Target: restriction endonuclease from Pseudonocardia: MPPDPDRPRYTATVRRDGEFWLIHIPERDIYTQARFEGEVELMGRDVLAIEDDVAPDSFDLDIVYE
Parent sequence, a nanobody, with both chains numbered sequentially: QVQLVESGGGSVQAGGSLRLSCAASGYTDSINVMGWFRQAPGKEREGVAALSRNIDLTYYADSVKGRFTVSLDNAKNTVYLQMNSLKPEDTALYYCAAWERPYFMLRSTRPVDYWGQGTQVTVSA

Structure prediction before any mutation:
Amino acid sequence: MPPDPDRPRYTATVRRDGEFWLIHIPERDIYTQARFEGEVELMGRDVLAIEDDVAPDSFDLDIVYE
Amino acid sequence: QVQLVESGGGSVQAGGSLRLSCAASGYTDSINVMGWFRQAPGKEREGVAALSRNIDLTYYADSVKGRFTVSLDNAKNTVYLQMNSLKPEDTALYYCAAWERPYFMLRSTRPVDYWGQGTQVTVSA
């Protein structure tokens, strides 16, 4: 099992925006949206995974509601 | 399907302005994001500007902030790129892009579903 001492860590700041939840990842200055609160982590991981071309479970993501 | 057709490219001197247009046709209701990428010879295609159709969010590469403005005319299904204070390093083939997923990013082309043919912008020193 490979060591993971420096697993990347990011933040998803989240707020309600009309009928959507707006998700911002400040470290990359990218955004996505969720239709309901339950998909916030999935959407945040997906947008970051696409931005960095990595697996969506290869990093830590801190969800922060504003 | 969606087709994107760019126009408005050309040659200008440094400090000049150009306005690019991209007309969209087809099943455009599925599009969440429209924007512009560019590619200079020998370089990778890079994002320039994008806007969301669903939320009030516009998004620019750092290199063009304050000089370029992206906008949308819903009646014409047309996205524009107003380019002011042009520099020689802005010389590139400019592509209209559109995608269905609500991913607001410029460093990757992976979310892009539809591309235009490109319109050349050349800025002389």

Every structure and binding outcome described here comes from a structure prediction model; none has been measured.

## Mutant 1: I55→L + F104→E

I55, in the nanobody's CDR2, rests against the target's strand residues F20 and L22. F104, in CDR3, pairs backbone to backbone with the target's Y31 and covers Y31 and T32. Taken on its own, this pair of mutations appears to strongly disfavor binding, by prediction. The model cannot place the mutant reliably, so no new contacts can be read. Leucine is a mild change, whereas glutamate puts a charge where an aromatic ring was, which is the likelier problem. The parent sequence stands.

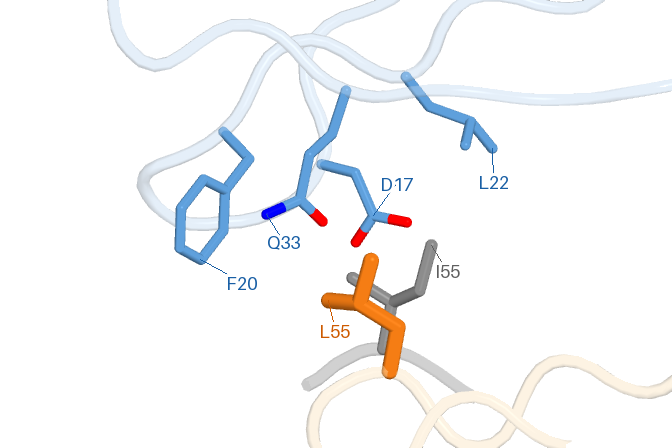
Close-up of I55→L laid onto the parent pose, with the old side chain in gray, the new one in orange and the target's D17, F20, L22 and Q33 in blue. Dashes in these pictures mark polar contacts in a single prediction; only those that persist from model to model count as bonds in the text.

## Mutant 2: L57→V + R107→K

L57 in CDR2 sits against the target's Y31. R107 in CDR3 forms a salt bridge with the target's helix residue E51, though it also lies near R28, a like charge. As a result of L57→V + R107→K, predicted affinity toward the target is lost, to a plain but not drastic degree. V57 touches L22 as well as Y31, and K107 keeps the salt bridge. The visible cost is elsewhere: the binder's R110 no longer packs against I50 and D53, which may explain the loss. The parent sequence is retained.

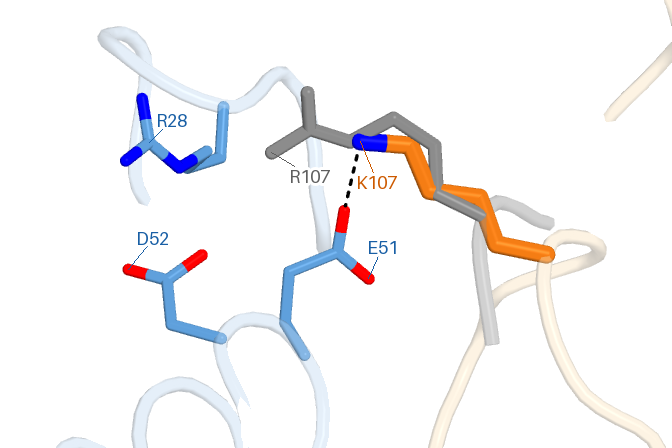
Close-up of R107→K beside the target's R28, E51 and D52.

## Mutant 3: R107→Y + S108→G

R107 again starts from its salt bridge with the target's E51, while its neighbor S108 only grazes I50 and E51. Modelled outcome for R107→Y + S108→G: a binder likely much looser than the parent sequence. No dependable arrangement emerges, so the new contacts are unknown. Tyrosine has no positive charge to offer E51, a probable factor, though the glycine's share cannot be separated. The parent sequence is unchanged.

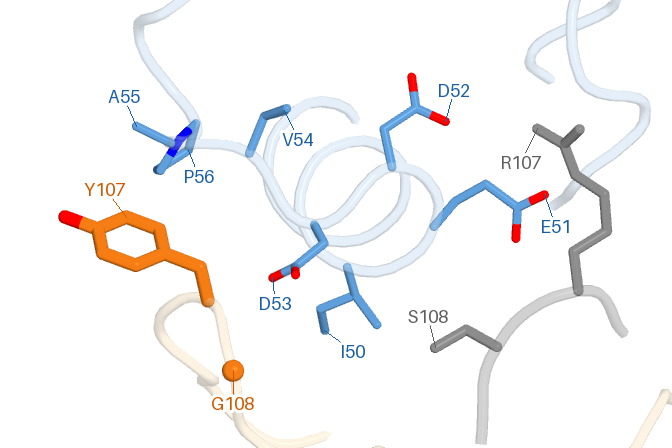
Close-up of R107→Y + S108→G laid onto the parent pose, near the target's I50, E51, D52 and D53.

## Mutant 4: Y103→Q + R107→E

Y103 in CDR3 lies against V47 and I50 on the target's helix, and R107 holds E51. Taken on its own, Y103→Q + R107→E appears to strongly disfavor binding in the model. The interface is again too uncertain to describe. E107 would face E51 with the same negative charge, so repulsion is a reasonable inference; glutamine's loss of the aromatic ring may add to it. The parent sequence carries on.

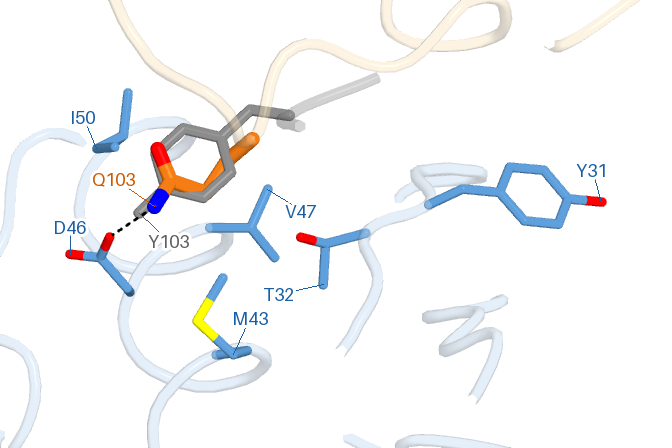
Close-up of Y103→Q among the target's Y31, M43, D46, V47 and I50.

## Mutant 5: L57→K + Y59→F

L57 covers the target's Y31, and the side chain of Y59, also in CDR2, hydrogen-bonds to the backbone of D29. As a result of L57→K + Y59→F, predicted affinity toward the target is lost, again plainly rather than drastically. K57 still reaches Y31, and I55 picks up Q33, but F59 has no lasting contact with the target. Phenylalanine lacks tyrosine's hydroxyl, and here nothing replaces the lost bond, which probably contributes. The parent sequence stays in place.

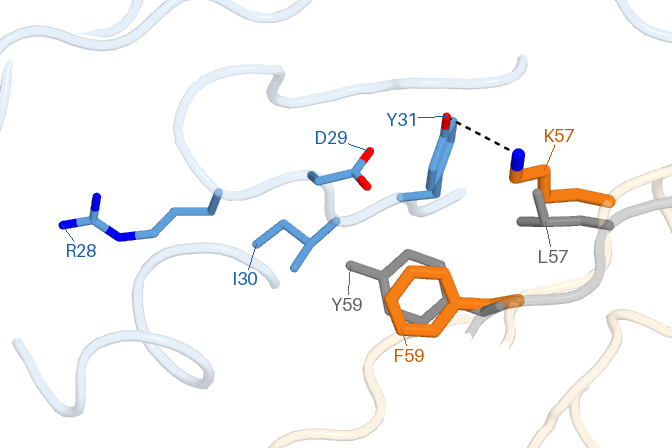
Close-up of L57→K + Y59→F around the target's R28, D29, I30 and Y31.

## Mutant 6: R107→T + R110→Y

Both mutations replace CDR3 arginines. R107 bridges to the target's E51; R110 bridges to D53, and its side chain also hydrogen-bonds to the backbone of I50 and E51. Modelled outcome for R107→T + R110→Y: a binder likely much looser than the parent sequence. The model settles on no trustworthy pose. Two positive charges facing an acidic stretch are gone, the simplest inferred reason. The parent sequence remains.

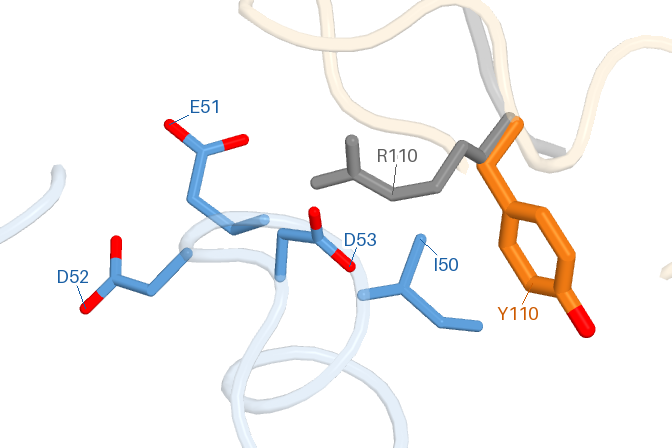
Close-up of R110→Y laid onto the parent pose, near the target's I50, E51, D52 and D53.

## Mutant 7: I55→K + S108→T

I55 sits on the target's F20 and L22; S108 makes only light contact with I50 and E51. Taken on its own, I55→K + S108→T appears to strongly disfavor binding, as predicted. The contacts cannot be resolved with confidence. Lysine brings a charge to a hydrophobic patch, which likely matters more than the small step from serine to threonine. The parent sequence is kept.

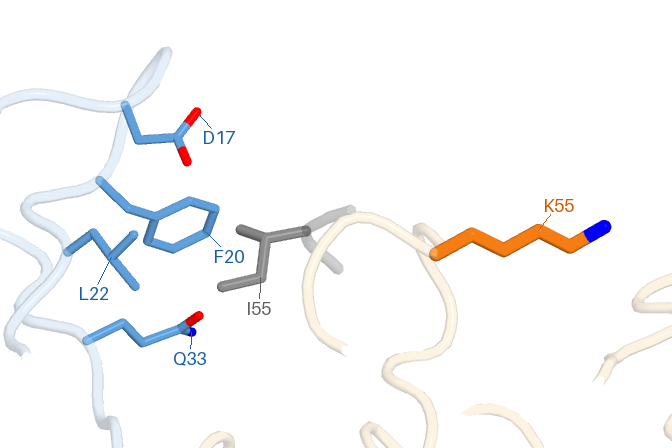
Close-up of I55→K laid onto the parent pose, near the target's D17, F20, L22 and Q33.

## Mutant 8: Y59→I + R107→H

Y59 hydrogen-bonds to the backbone of the target's D29, and R107 forms the salt bridge with E51. As a result of Y59→I + R107→H, predicted affinity toward the target is gained, by a plain margin. I59 gives up the hydrogen bond but packs against Y31; H107 trades the salt bridge for a hydrogen bond to E51. Isoleucine's hydrophobic contact with Y31 may be what pays, though the two mutations are not separated. This mutant becomes the parent sequence.

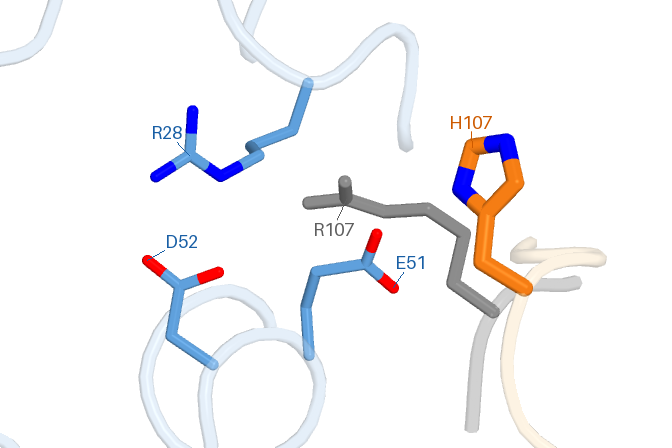
Close-up of R107→H beside the target's R28, E51 and D52.

## Mutant 9: I55→Q + D56→Y

In the new parent sequence, I55 touches the target's D17 as well as F20 and L22, and its neighbor D56 lightly meets D17. Modelled outcome for I55→Q + D56→Y: a binder likely much looser than the parent sequence. The mutant's interface cannot be read reliably. Glutamine is a polar replacement on a largely hydrophobic patch, a likely handicap, but tyrosine's effect is unknown. The parent sequence holds.

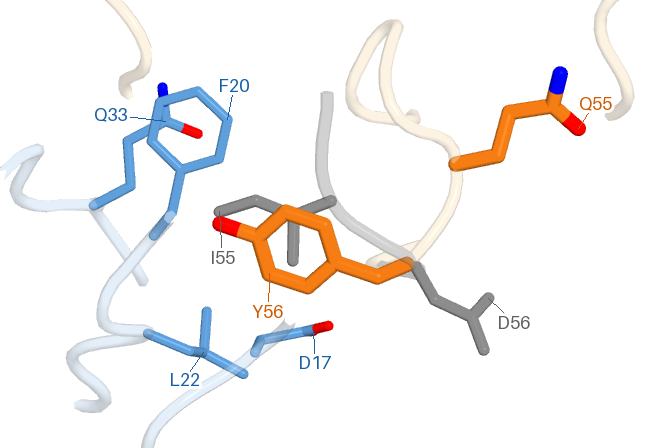
Close-up of I55→Q + D56→Y laid onto the parent pose, near the target's D17, F20, L22 and Q33.

## Mutant 10: S52→M + D56→E

S52 in CDR2 just reaches the target's Q33, and D56 does little more at D17. Taken on its own, S52→M + D56→E appears to strongly disfavor binding, according to the prediction. No clear set of contacts replaces the old one. Such light contacts do not explain so large a loss. Methionine is much bulkier than serine, so crowding is possible, but that is a guess. The parent sequence does not change.

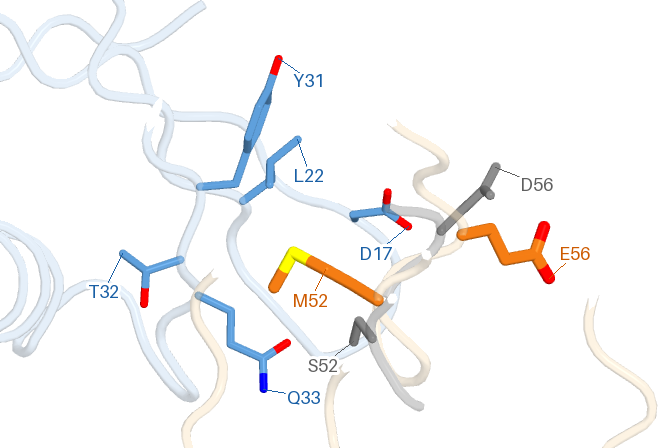
Close-up of S52→M + D56→E near the target's D17, L22, Y31, T32 and Q33.

## Mutant 11: I55→L + F104→M

I55 covers D17, F20 and L22 on the target, while F104 pairs with Y31 through its backbone and packs on Y31 and T32. As a result of I55→L + F104→M, predicted affinity toward the target is gained, by a plain margin. L55 swaps F20 for Q33, and M104 keeps the backbone pairing and its cover over Y31. N54 now hydrogen-bonds to Q33, and D56's backbone bonds to D17. Both new side chains stay hydrophobic, which probably lets the loops hold their places. This mutant is the new parent sequence.

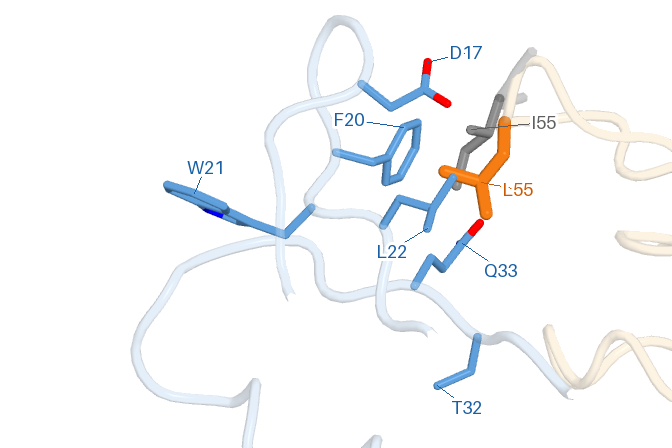
Close-up of I55→L near the target's D17, F20, L22 and Q33.

## Mutant 12: D56→W + L57→A

D56 holds the target's D17 through its backbone, and L57 lies on Y31. Modelled outcome for D56→W + L57→A: a binder likely much looser than the parent sequence. W56 finds no stable partner, A57 still touches Y31, and N54 loses F20 and Q33. Tryptophan's bulk may disturb this stretch of CDR2, though alanine's smaller surface could also contribute. The parent sequence stays.

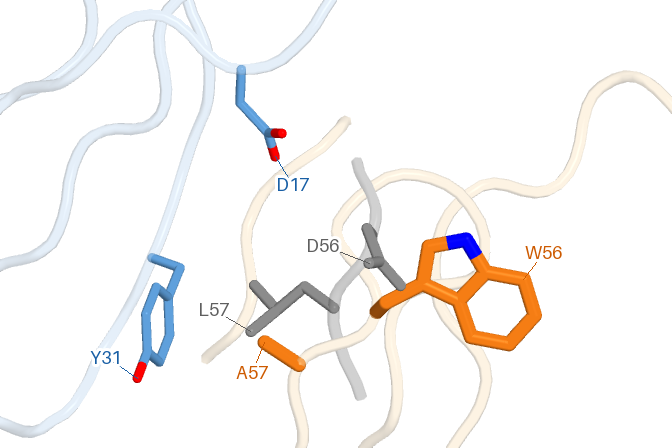
Close-up of D56→W + L57→A beside the target's D17 and Y31.

## Mutant 13: P102→Y + H107→T

P102 in CDR3 bonds to the target's T32 through its backbone and packs on Q33 and M43; H107 hydrogen-bonds to E51. Taken on its own, P102→Y + H107→T appears to strongly disfavor binding in the prediction. Yet Y102 keeps the T32 bond and adds L22, T107 still bonds to E51, and Y103 gains a hydrogen bond to D46. The contacts at the mutated positions do not explain the result. N54's loss of F20 and Q33 is the clearest cost. The parent sequence survives.

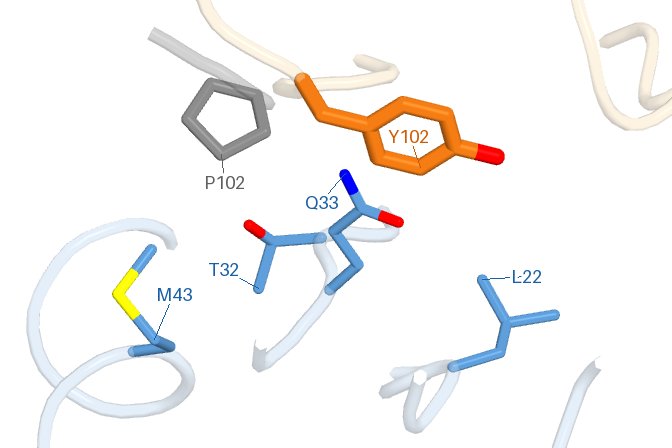
Close-up of P102→Y near the target's L22, T32, Q33 and M43.

## Mutant 14: N54→D + H107→R

N54 packs on the target's F20 and Q33 and hydrogen-bonds to Q33; H107 bonds to E51. As a result of N54→D + H107→R, predicted affinity toward the target is gained, plainly. D54 repeats N54's contacts, while R107 restores the salt bridge with E51 and its side chain bonds to the backbone of R28. Arginine's firm positive charge opposite E51 is the likelier source of the gain, though the pair was not split. This mutant becomes the parent sequence.

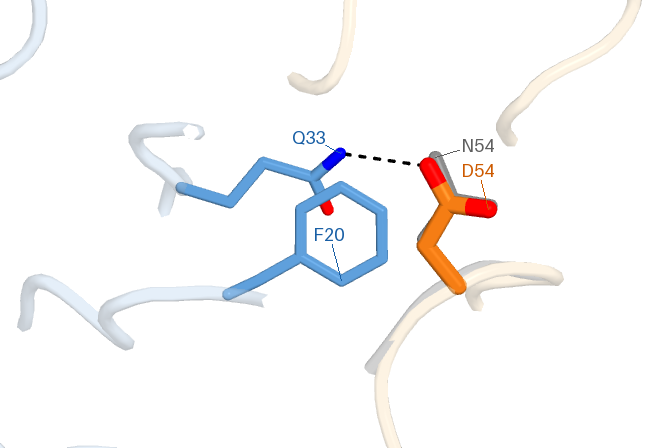
Close-up of N54→D beside the target's F20 and Q33.

## Mutant 15: D54→Y + L57→I

D54 packs on F20 and Q33 and hydrogen-bonds to Q33, while L57 covers Y31. Modelled outcome for D54→Y + L57→I: a binder likely looser than the parent sequence, by a plain margin. Y54 keeps only F20; I57 holds Y31 and adds L22. The lost polar contact with Q33 probably outweighs that small hydrophobic gain. The parent sequence is not replaced.

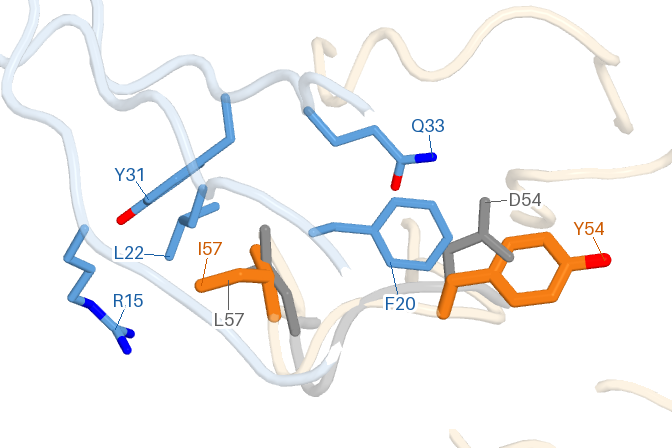
Close-up of D54→Y + L57→I near the target's F20, L22, Y31 and Q33.

## Mutant 16: D54→N + R107→F

D54 bonds to Q33, and R107 forms the salt bridge with E51 and the bond to R28's backbone. Taken on its own, D54→N + R107→F appears to strongly disfavor binding, by prediction. N54 still packs on F20 and Q33 but without the hydrogen bond, and F107 hardly meets E51. Phenylalanine cannot answer E51's charge, the likelier reason. The parent sequence stands.

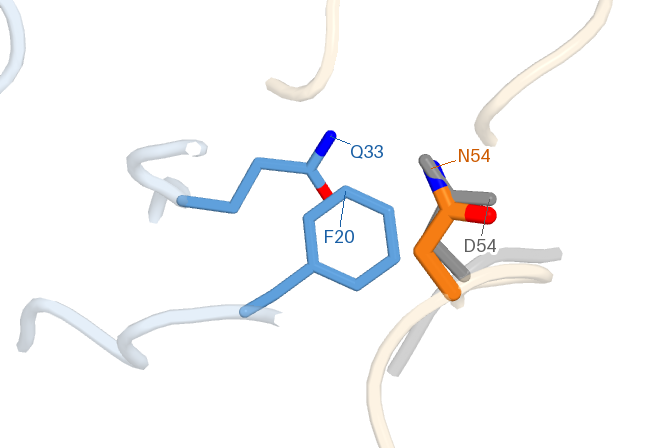
Close-up of D54→N beside the target's F20 and Q33.

## The best sequence

The mutant carrying N54→D + H107→R is the overall best, predicted to bind far better than the starting nanobody. It differs from the start by N54→D, I55→L, Y59→I and F104→M; position 107 is arginine again.

Best sequence: QVQLVESGGGSVQAGGSLRLSCAASGYTDSINVMGWFRQAPGKEREGVAALSRDLDLTIYADSVKGRFTVSLDNAKNTVYLQMNSLKPEDTALYYCAAWERPYMMLRSTRPVDYWGQGTQVTVSA

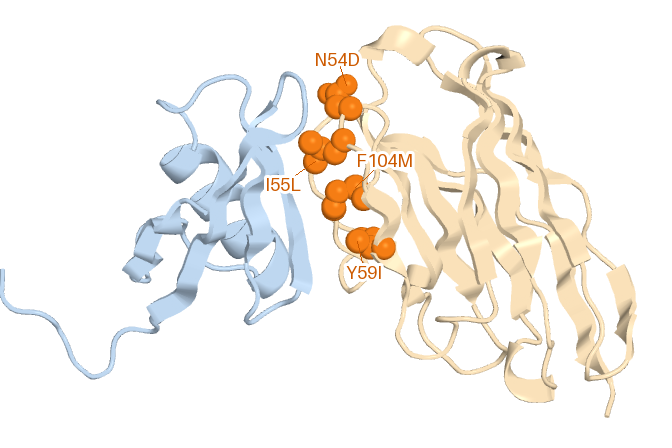
The whole final complex, with the target in pale blue, the binder in pale orange and the side chains that differ from the start as orange spheres.

## What this target wants from a binder

The predictions favor two cooperating surfaces. Every mutation was tested in a pair, so each lesson about a single position is provisional.

CDR2 covers the target's strands. Position 55 wants a hydrophobic side chain, isoleucine or leucine; lysine and glutamine appear only in mutants that fare much worse. Position 54 suits a small polar residue that can reach Q33, aspartate or asparagine, rather than tyrosine. Leucine at 57 and aspartate at 56 are best left alone, since every pair that changes either one loses. Isoleucine at 59 serves well against Y31.

CDR3 spans the strand edge and the acidic helix end. Position 104 accepts phenylalanine or methionine, but glutamate looks risky. Position 107 should offer E51 a positive charge: arginine is the best choice, histidine is workable, and glutamate, tyrosine, threonine and phenylalanine all accompany large losses. R110, P102 and Y103 are worth keeping, although each was changed only once. M105, never varied, packs on I30, V47, I50 and E51 and gives no reason to disturb it.

Above all, avoid charge on the F20 and L22 patch, and avoid negative charge facing E51 and D53.